# Side-chain swaps in a nanobody against a bacterial iron-sulfur cluster assembly accessory protein

A helix-borne phenylalanine marked the binding site on the target, a bacterial iron-sulfur cluster assembly accessory protein. Charged and polar residues shared its helix, and several strands lay alongside. The binder was a nanobody (VHH). All structures and changes in binding were predicted by computation, and none was checked by measurement.

Target sequence: MNIQLTKKAVEKVLQFMEAQSESQHLRLSVSGQTAKEYLYQFLLDQEVKESDILVPQESFSVLIQKDDQEKLHGATIDWIESVSGSGFHVENPNKPTNNLDSPIAIKVQEILDQDINPGVASHGGHIELLDVIDGRAYVKMSGGCQGCGSAQATLKGGVEQRIKQLVPEIQEVVDTTDHASGSNPYYSS

Starting nanobody sequence: QVQLQESGGGLVQAGGSLRLSCAASGTTISKNYTGWYRQAPGKERELVASISGRSKTDYADSVKGRFTISRDNAKNTVYLQMNSLKPEDTAVYYCAVKKLKLLLNLSSKRYWGQGTQVTVSS

The two are predicted to dock like this:
């Protein structure tokens, strides 16, 4: 297992560890993904579980889950500073795989581009296709559609009905806030 | 909200001394990294001295032995004692506090004061 940290990232990890009174490890998790990149979470953790890989560094260890090993192999952890705040960044040679090049996904994308998104744009909304897996179209709803409770649910239902009419292989449309229908690899809160 | 108020700057002859103060509100300096930075005309802002939440101090090589950072936790104030001042110490001095966030996702945010001018005449 090969994970590297820049000198700056090492210094920042040690600063976080100085703020704690107990020995800690740096936990790196893949918390989700977009169509193009993984999403990451960094925490300090003292507990090593059976499902973990412990990756030694000079001054501390990095914990990752065994299931994330292939996703994180060869990644470099850096520290990025900005005016709004600073945090860890992962430069990852590994990208999430998806089925957006499949014939079914292409049909769904065309319907979103030509039919659905023009209609929702008049209300400030946009629907991005993230993936198509096993008859499910995973989407991100943004702009005026986002977070509006019953309005969002009604829009999702209408989008789902329209897609199912035109692409019968699609059984369900799942957005990034939807826990239901089994696992959602694109879930984000 | 985090506010930092520097004081104690001014004009001083070479070899003299000044004590800068930074009073903080909206955060507790004893739990955060606090530091003094300076920026001379035409130069980048540089770290002069810092003190950690566990009182570990660090200094730029150019000021070691002449400057001392300290804090008073009861007054929520950090100080920079500047001795044996040289013309090259002339700059705007800024107080900064760096807050670390350890929950949900590791991150930090730095807050700056308005700056105080220190001018050292030859």

Residues are numbered sequentially along each chain, not by an antibody scheme. In the starting model, the binder's CDR3 loop covered that phenylalanine, Phe16, and ran along the target's strands, while CDR1 and CDR2 met the helix at Gln15 and Glu18. Each mutant was compared with its parent, the best design up to that point.

## 1. L102Q

The CDR3 swap L102Q was predicted to impair binding. The binder's Leu102 had rested against target Phe16 and Gln20, whereas the mutant could not be placed reliably on the target. A polar amide is probably a poorer cover for the aromatic ring than leucine. The starting design remained the parent.

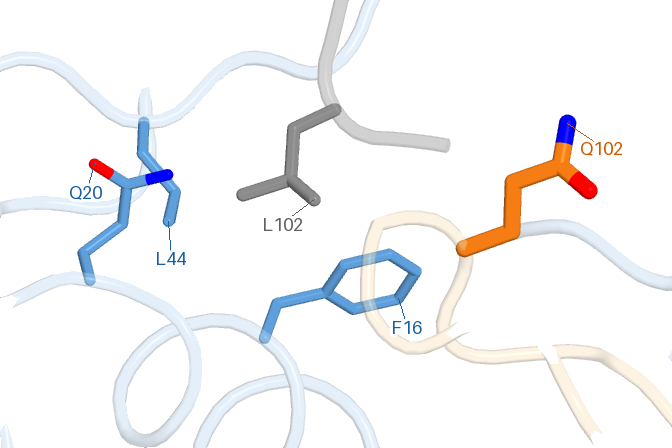
L102Q, overlaid on the parent's pose near target Phe16, Gln20 and Leu44, with the old side chain in gray, the new one in orange and target residues in blue. Each close-up shows one of several predicted models, with close polar atoms joined by dashes; only those that persist from model to model count as bonds in the text.

## 2. S107G and S108N

Together, S107G and S108N in CDR3 gave a predicted loss. The binder's Ser107 had only grazed the target, but Ser108 had lain against target Trp79 and shared a backbone hydrogen bond with Ser86. The mutant's binding mode was uncertain. Glycine may have loosened the loop, or asparagine may have fitted poorly beside the tryptophan.

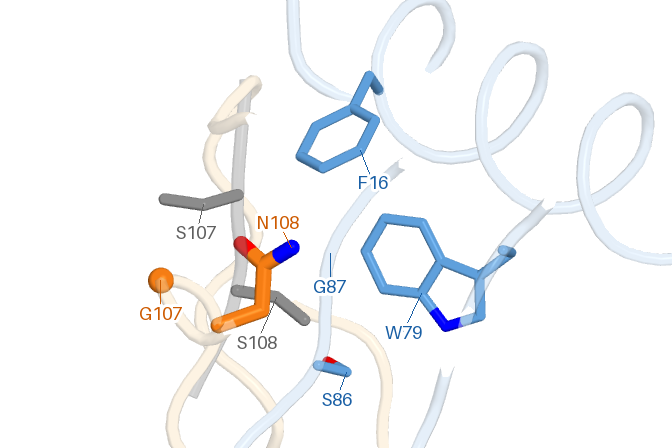
S107G and S108N near target Phe16, Trp79, Ser86 and Gly87.

## 3. R54I, L104W and R110N

The mutant carrying R54I in CDR2 with L104W and R110N in CDR3 scored below the parent and had no dependable pose. The binder's Arg54 had hydrogen-bonded to the backbone of target Glu18 and Gln20, which an isoleucine side chain cannot do. Leu104 had bonded to target Gln41 through its backbone, and Arg110 had merely brushed target Glu81. No single swap could be held responsible.

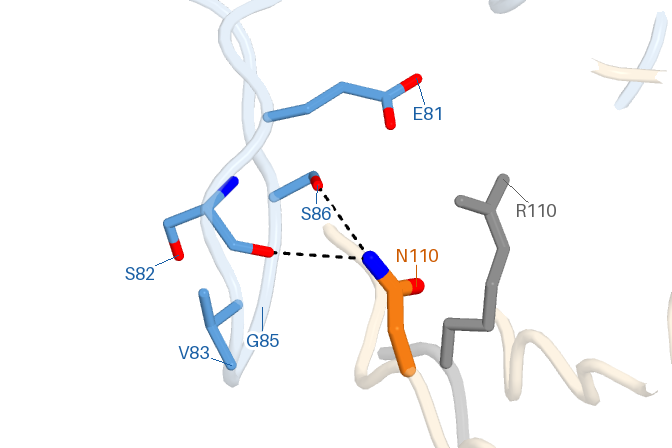
R110N near target Glu81, Val83 and Ser86.

## 4. S52T, L104F and L106V

Combining S52T in CDR2 with L104F and L106V in CDR3 was expected to reduce affinity. The binder's Ser52 had hydrogen-bonded to target Glu18, and Leu104 to Gln41. Leu106 had nestled among target Phe16, Phe42, Leu43, Leu44 and Phe88. The shorter valine might underfill that hydrophobic pocket, but with simultaneous swaps and no settled pose, this remained conjecture.

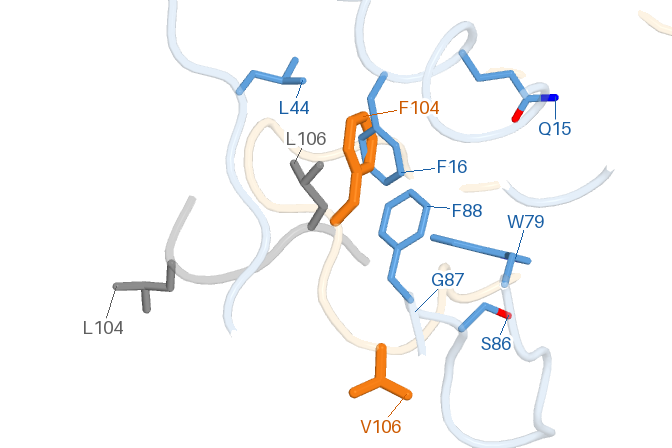
L104F and L106V, overlaid on the parent's pose near target Phe16, Leu44, Trp79 and Phe88.

## 5. L102P

A predicted loss followed L102P in CDR3. As with glutamine at this position, leucine's packing on target Phe16 and Gln20 gave way to an uncertain pose. Proline is nonpolar but short, and it constrains the backbone, so the position probably needed suitable reach and shape as well as hydrophobicity.

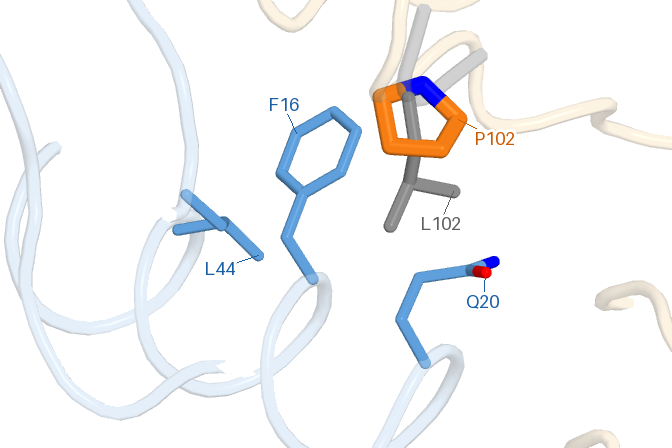
L102P near target Phe16, Gln20 and Leu44.

## 6. K109N

K109N, late in CDR3, was predicted to impair binding, and no reliable complex emerged. The binder's Lys109 had made only glancing contact with target Ser84, so the contacts did not explain the result.

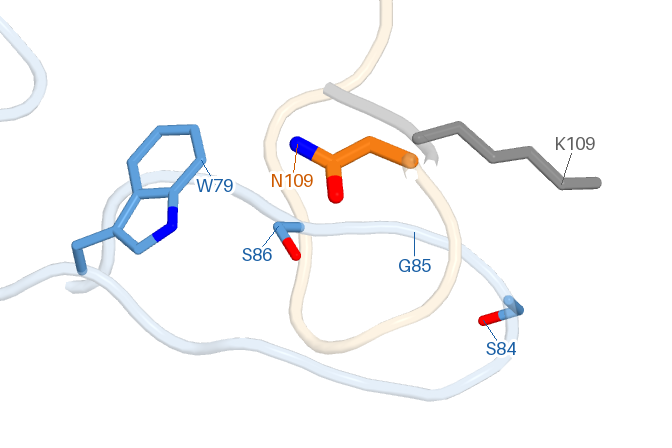
K109N, overlaid on the parent's pose near target Trp79, Ser84 and Ser86.

## 7. K98E

The charge reversal K98E in CDR3 was expected to enhance affinity greatly. The binder's Lys98 had hydrogen-bonded to target Gln15 but sat close to the like charge of target Lys12. Glu98 gave up the hydrogen bond and formed a salt bridge with Lys12. Turning repulsion into attraction most likely accounted for the gain, and this mutant became the parent.

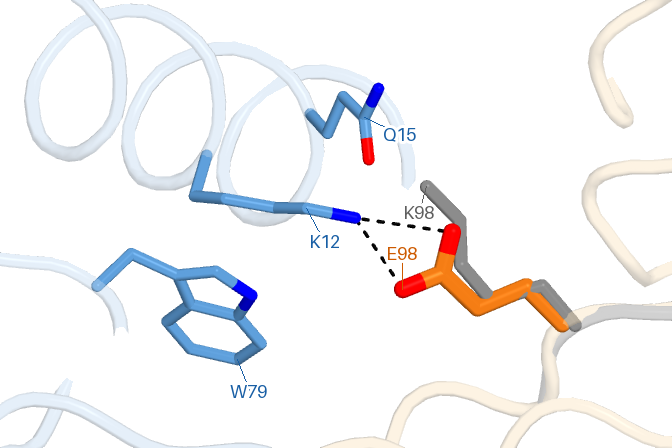
K98E near target Lys12, Gln15 and Trp79.

## 8. L102D and S108G

The CDR3 pair L102D and S108G scored far below the new parent, with no trustworthy pose. Aspartate put a charge where leucine had covered target Phe16, and glycine removed the side chain beside target Trp79. The result agreed with the earlier losses at position 102, although either swap could have contributed.

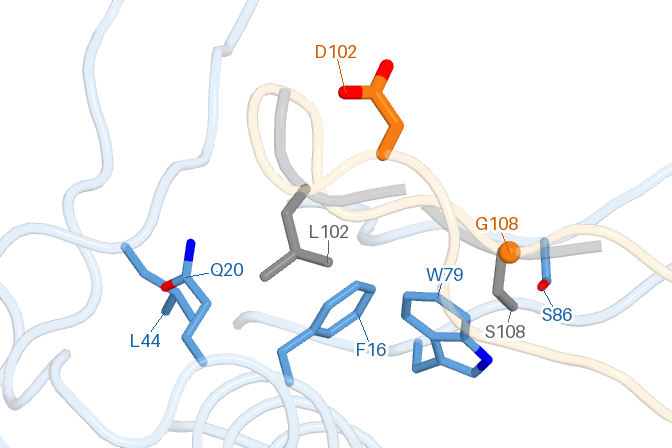
L102D and S108G near target Phe16, Gln20, Trp79 and Ser86.

## 9. L106W and S108K

A large predicted loss accompanied L106W and S108K in CDR3, and the binding mode was unresolved. Both swaps enlarged residues whose backbones had paired with the target's, Leu106 with target Phe42 and Ser108 with target Ser86. Tryptophan may have overfilled the hydrophobic pocket, or lysine may have been ill-suited to the surface at target Trp79.

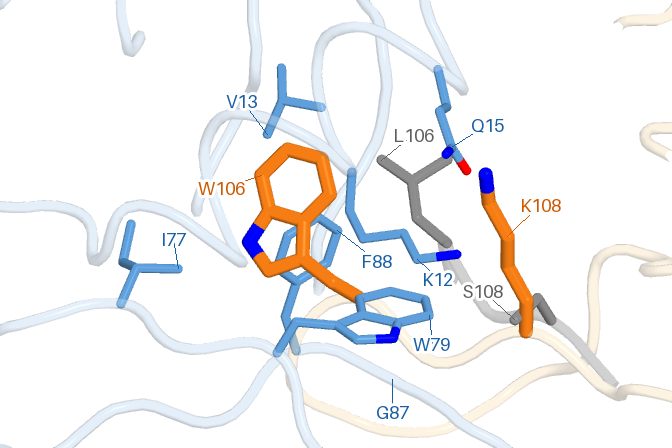
L106W and S108K, overlaid on the parent's pose near target Lys12, Val13, Trp79 and Phe88.

## 10. L106I and K109G

L106I with K109G, both in CDR3, was expected to reduce affinity sharply. The mutant could not be positioned with confidence. Isoleucine matches leucine in size but branches nearer the backbone, which might spoil the fit between target Phe16 and Phe42. However, the binder's Lys109, though it only skimmed target Val83 and Ser84, had already proved sensitive, so the loss could not be assigned to position 106.

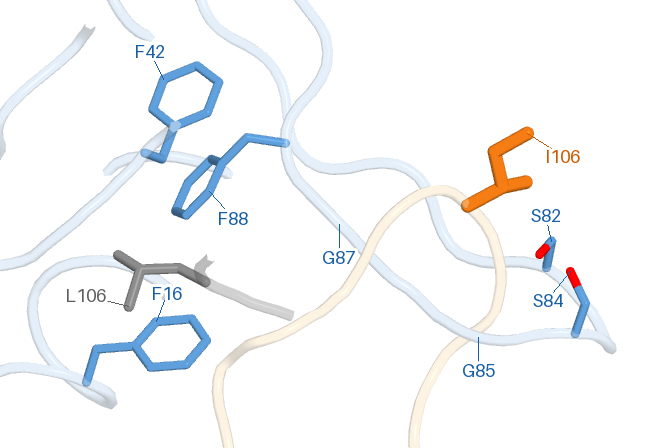
L106I, overlaid on the parent's pose near target Phe16, Phe42 and Phe88.

## 11. N105Y

On its own, N105Y in CDR3 was predicted to impair binding severely. The binder's Asn105 had packed against target Gln41 and hydrogen-bonded to the backbone of Phe42. Tyr105 kept neither interaction and made only faint contact with Phe42. A compact amide apparently suited this strand edge, where a bulky ring could not reproduce its hydrogen bond.

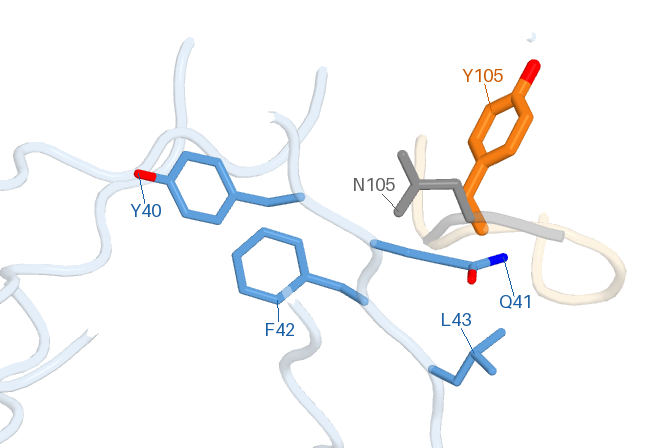
N105Y near target Tyr40, Gln41, Phe42 and Leu43.

## 12. S55G, K56R and L100F

S55G and K56R in CDR2, together with L100F in CDR3, gave a predicted gain. The binder's Lys56 had hardly reached target Glu18, whereas Arg56 packed against it and formed a salt bridge. Leu100 had lain on target Phe16 alone, and the broader Phe100 also covered Gln15 and Ala19. Position 55 made no steady contact before or after.

Elsewhere, the binder's Arg54 gained a hydrogen bond to target Ser21, and Leu102 lost its packing on Gln20. The salt bridge and the wider coverage were both plausible contributors, but neither was isolated. All three swaps were carried forward.

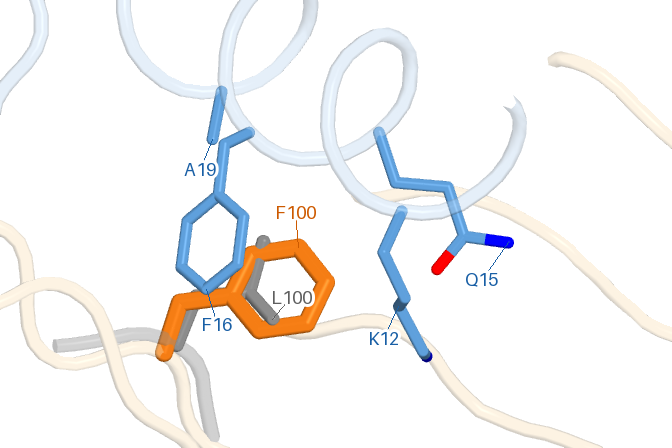
L100F near target Lys12, Gln15, Phe16 and Ala19.

## 13. R54Y and S108L

With R54Y in CDR2 and S108L in CDR3, the mutant scored far below the parent and lacked a convincing pose. The binder's Arg54 had packed on target Glu18 and Ser21, hydrogen-bonding to the former's backbone and to the latter. Tyrosine offers fewer hydrogen-bond donors, while leucine added bulk where Ser108 had met target Trp79. Either change might explain the loss.

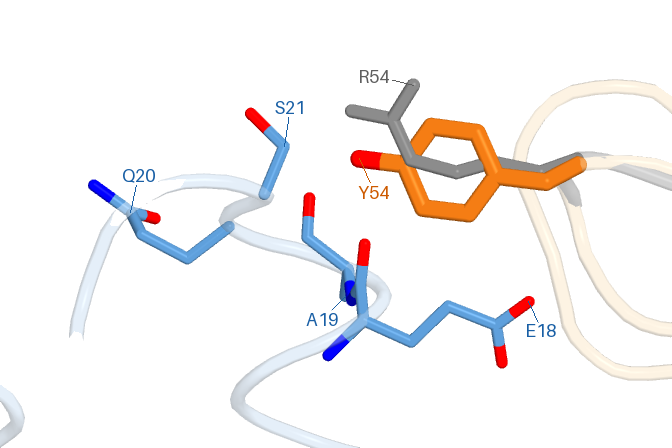
R54Y, overlaid on the parent's pose near target Glu18, Gln20 and Ser21.

## 14. Y33V and G53P

Y33V in CDR1 and G53P in CDR2 were jointly predicted to improve binding. Val33 preserved the tyrosine's packing on target Gln15. Gly53 had made no lasting contact, whereas Pro53 rested on target Glu18 and Ala19. The binder's Arg54 lost its hydrogen bonds to Ser21 and the Glu18 backbone but bonded to Glu18 through its own backbone.

Proline may have added contact surface and stiffened the loop, although its effect was not separated from valine's. This mutant became the parent.

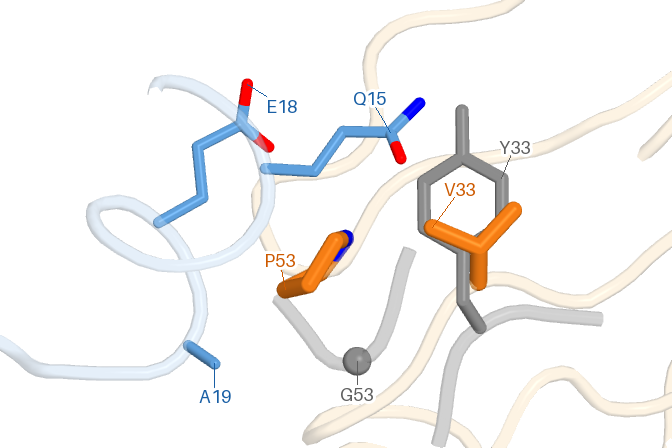
Y33V and G53P near target Gln15, Glu18 and Ala19.

## 15. P53K

P53K in CDR2 was expected to reduce affinity. Lys53 made only marginal contact with target Glu18 and Ala19, where proline had packed, and the binder's Phe100 also lost its packing on Ala19. Despite the nearby acid, lysine formed no salt bridge. A compact, rigid ring seemed to suit this spot better than a flexible charged chain, and Pro53 was kept.

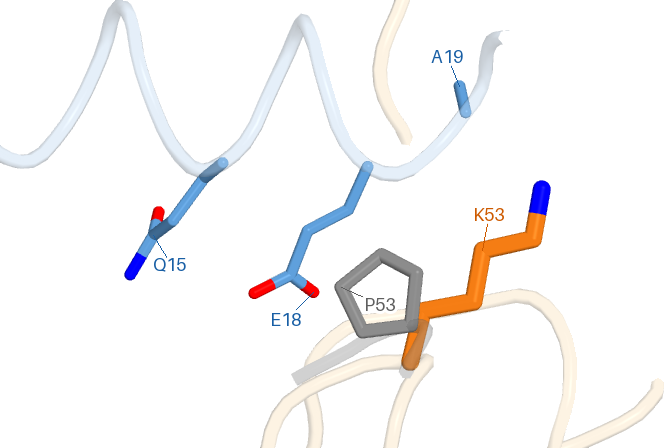
P53K near target Gln15, Glu18 and Ala19.

## 16. F100L, S107T and K109R

The CDR3 swaps F100L, S107T and K109R left predicted binding about level with the parent. Leu100 kept target Gln15 and Phe16 but lost Ala19. Thr107 touched the target as lightly as serine had, and Arg109 lost the lysine's slight contact with target Ser84.

Meanwhile, the binder's Arg56 gained a salt bridge with target Glu11 and packing on Glu18, and Leu102 reached target Leu44. These gains may have offset the losses, so the mutant did not establish that phenylalanine was essential at position 100. The parent was retained.

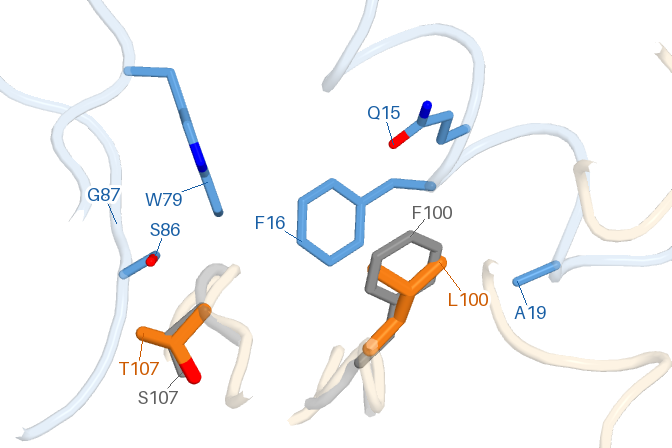
F100L and S107T near target Phe16, Ala19, Trp79 and Ser86.

## Final design and requirements of the site

The best design was mutant 14, which carried Y33V, G53P, S55G, K56R, K98E and L100F. Its interface was modelled with confidence, and its predicted binding was far stronger than that of the starting nanobody.

Final nanobody sequence: QVQLQESGGGLVQAGGSLRLSCAASGTTISKNVTGWYRQAPGKERELVASISPRGRTDYADSVKGRFTISRDNAKNTVYLQMNSLKPEDTAVYYCAVEKFKLLLNLSSKRYWGQGTQVTVSS

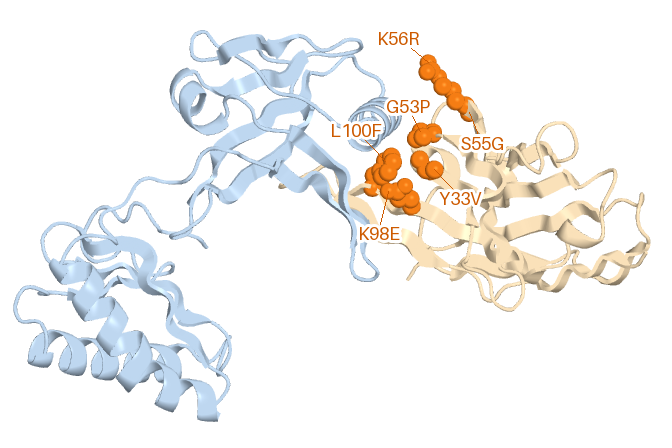
The whole final complex, with the target in pale blue, the binder in pale orange and side chains that differ from the start as orange spheres.

The predictions favored hydrophobic cover around target Phe16, supplied by the binder's Phe100 (or possibly leucine), Leu102 and Leu106, the last reaching into the pocket lined by target Phe42, Leu44 and Phe88. Along the strands, they favored small polar residues: Asn105 bonded to the backbone of target Phe42, and Ser108 lay against target Trp79. The evidence for Leu106 and Ser108 came only from combined swaps.

On the helix, the predictions favored complementary charge, most clearly an acid at binder position 98 opposite target Lys12. Target Glu18 was served by the binder's Ser52, Arg54 and Arg56, with a compact Pro53 against it and Ala19. Like-charge pairs remained between binder Asp58 and target Glu11, and between binder Arg110 and target Lys12, although Arg110 also formed a salt bridge with target Glu81.

The predictions argued against lysine at binder positions 53 and 98, polar residues or proline at 102, and a bulky ring at 105. They also disfavored asparagine at 109, a reminder that a residue with little target contact is not necessarily free to change.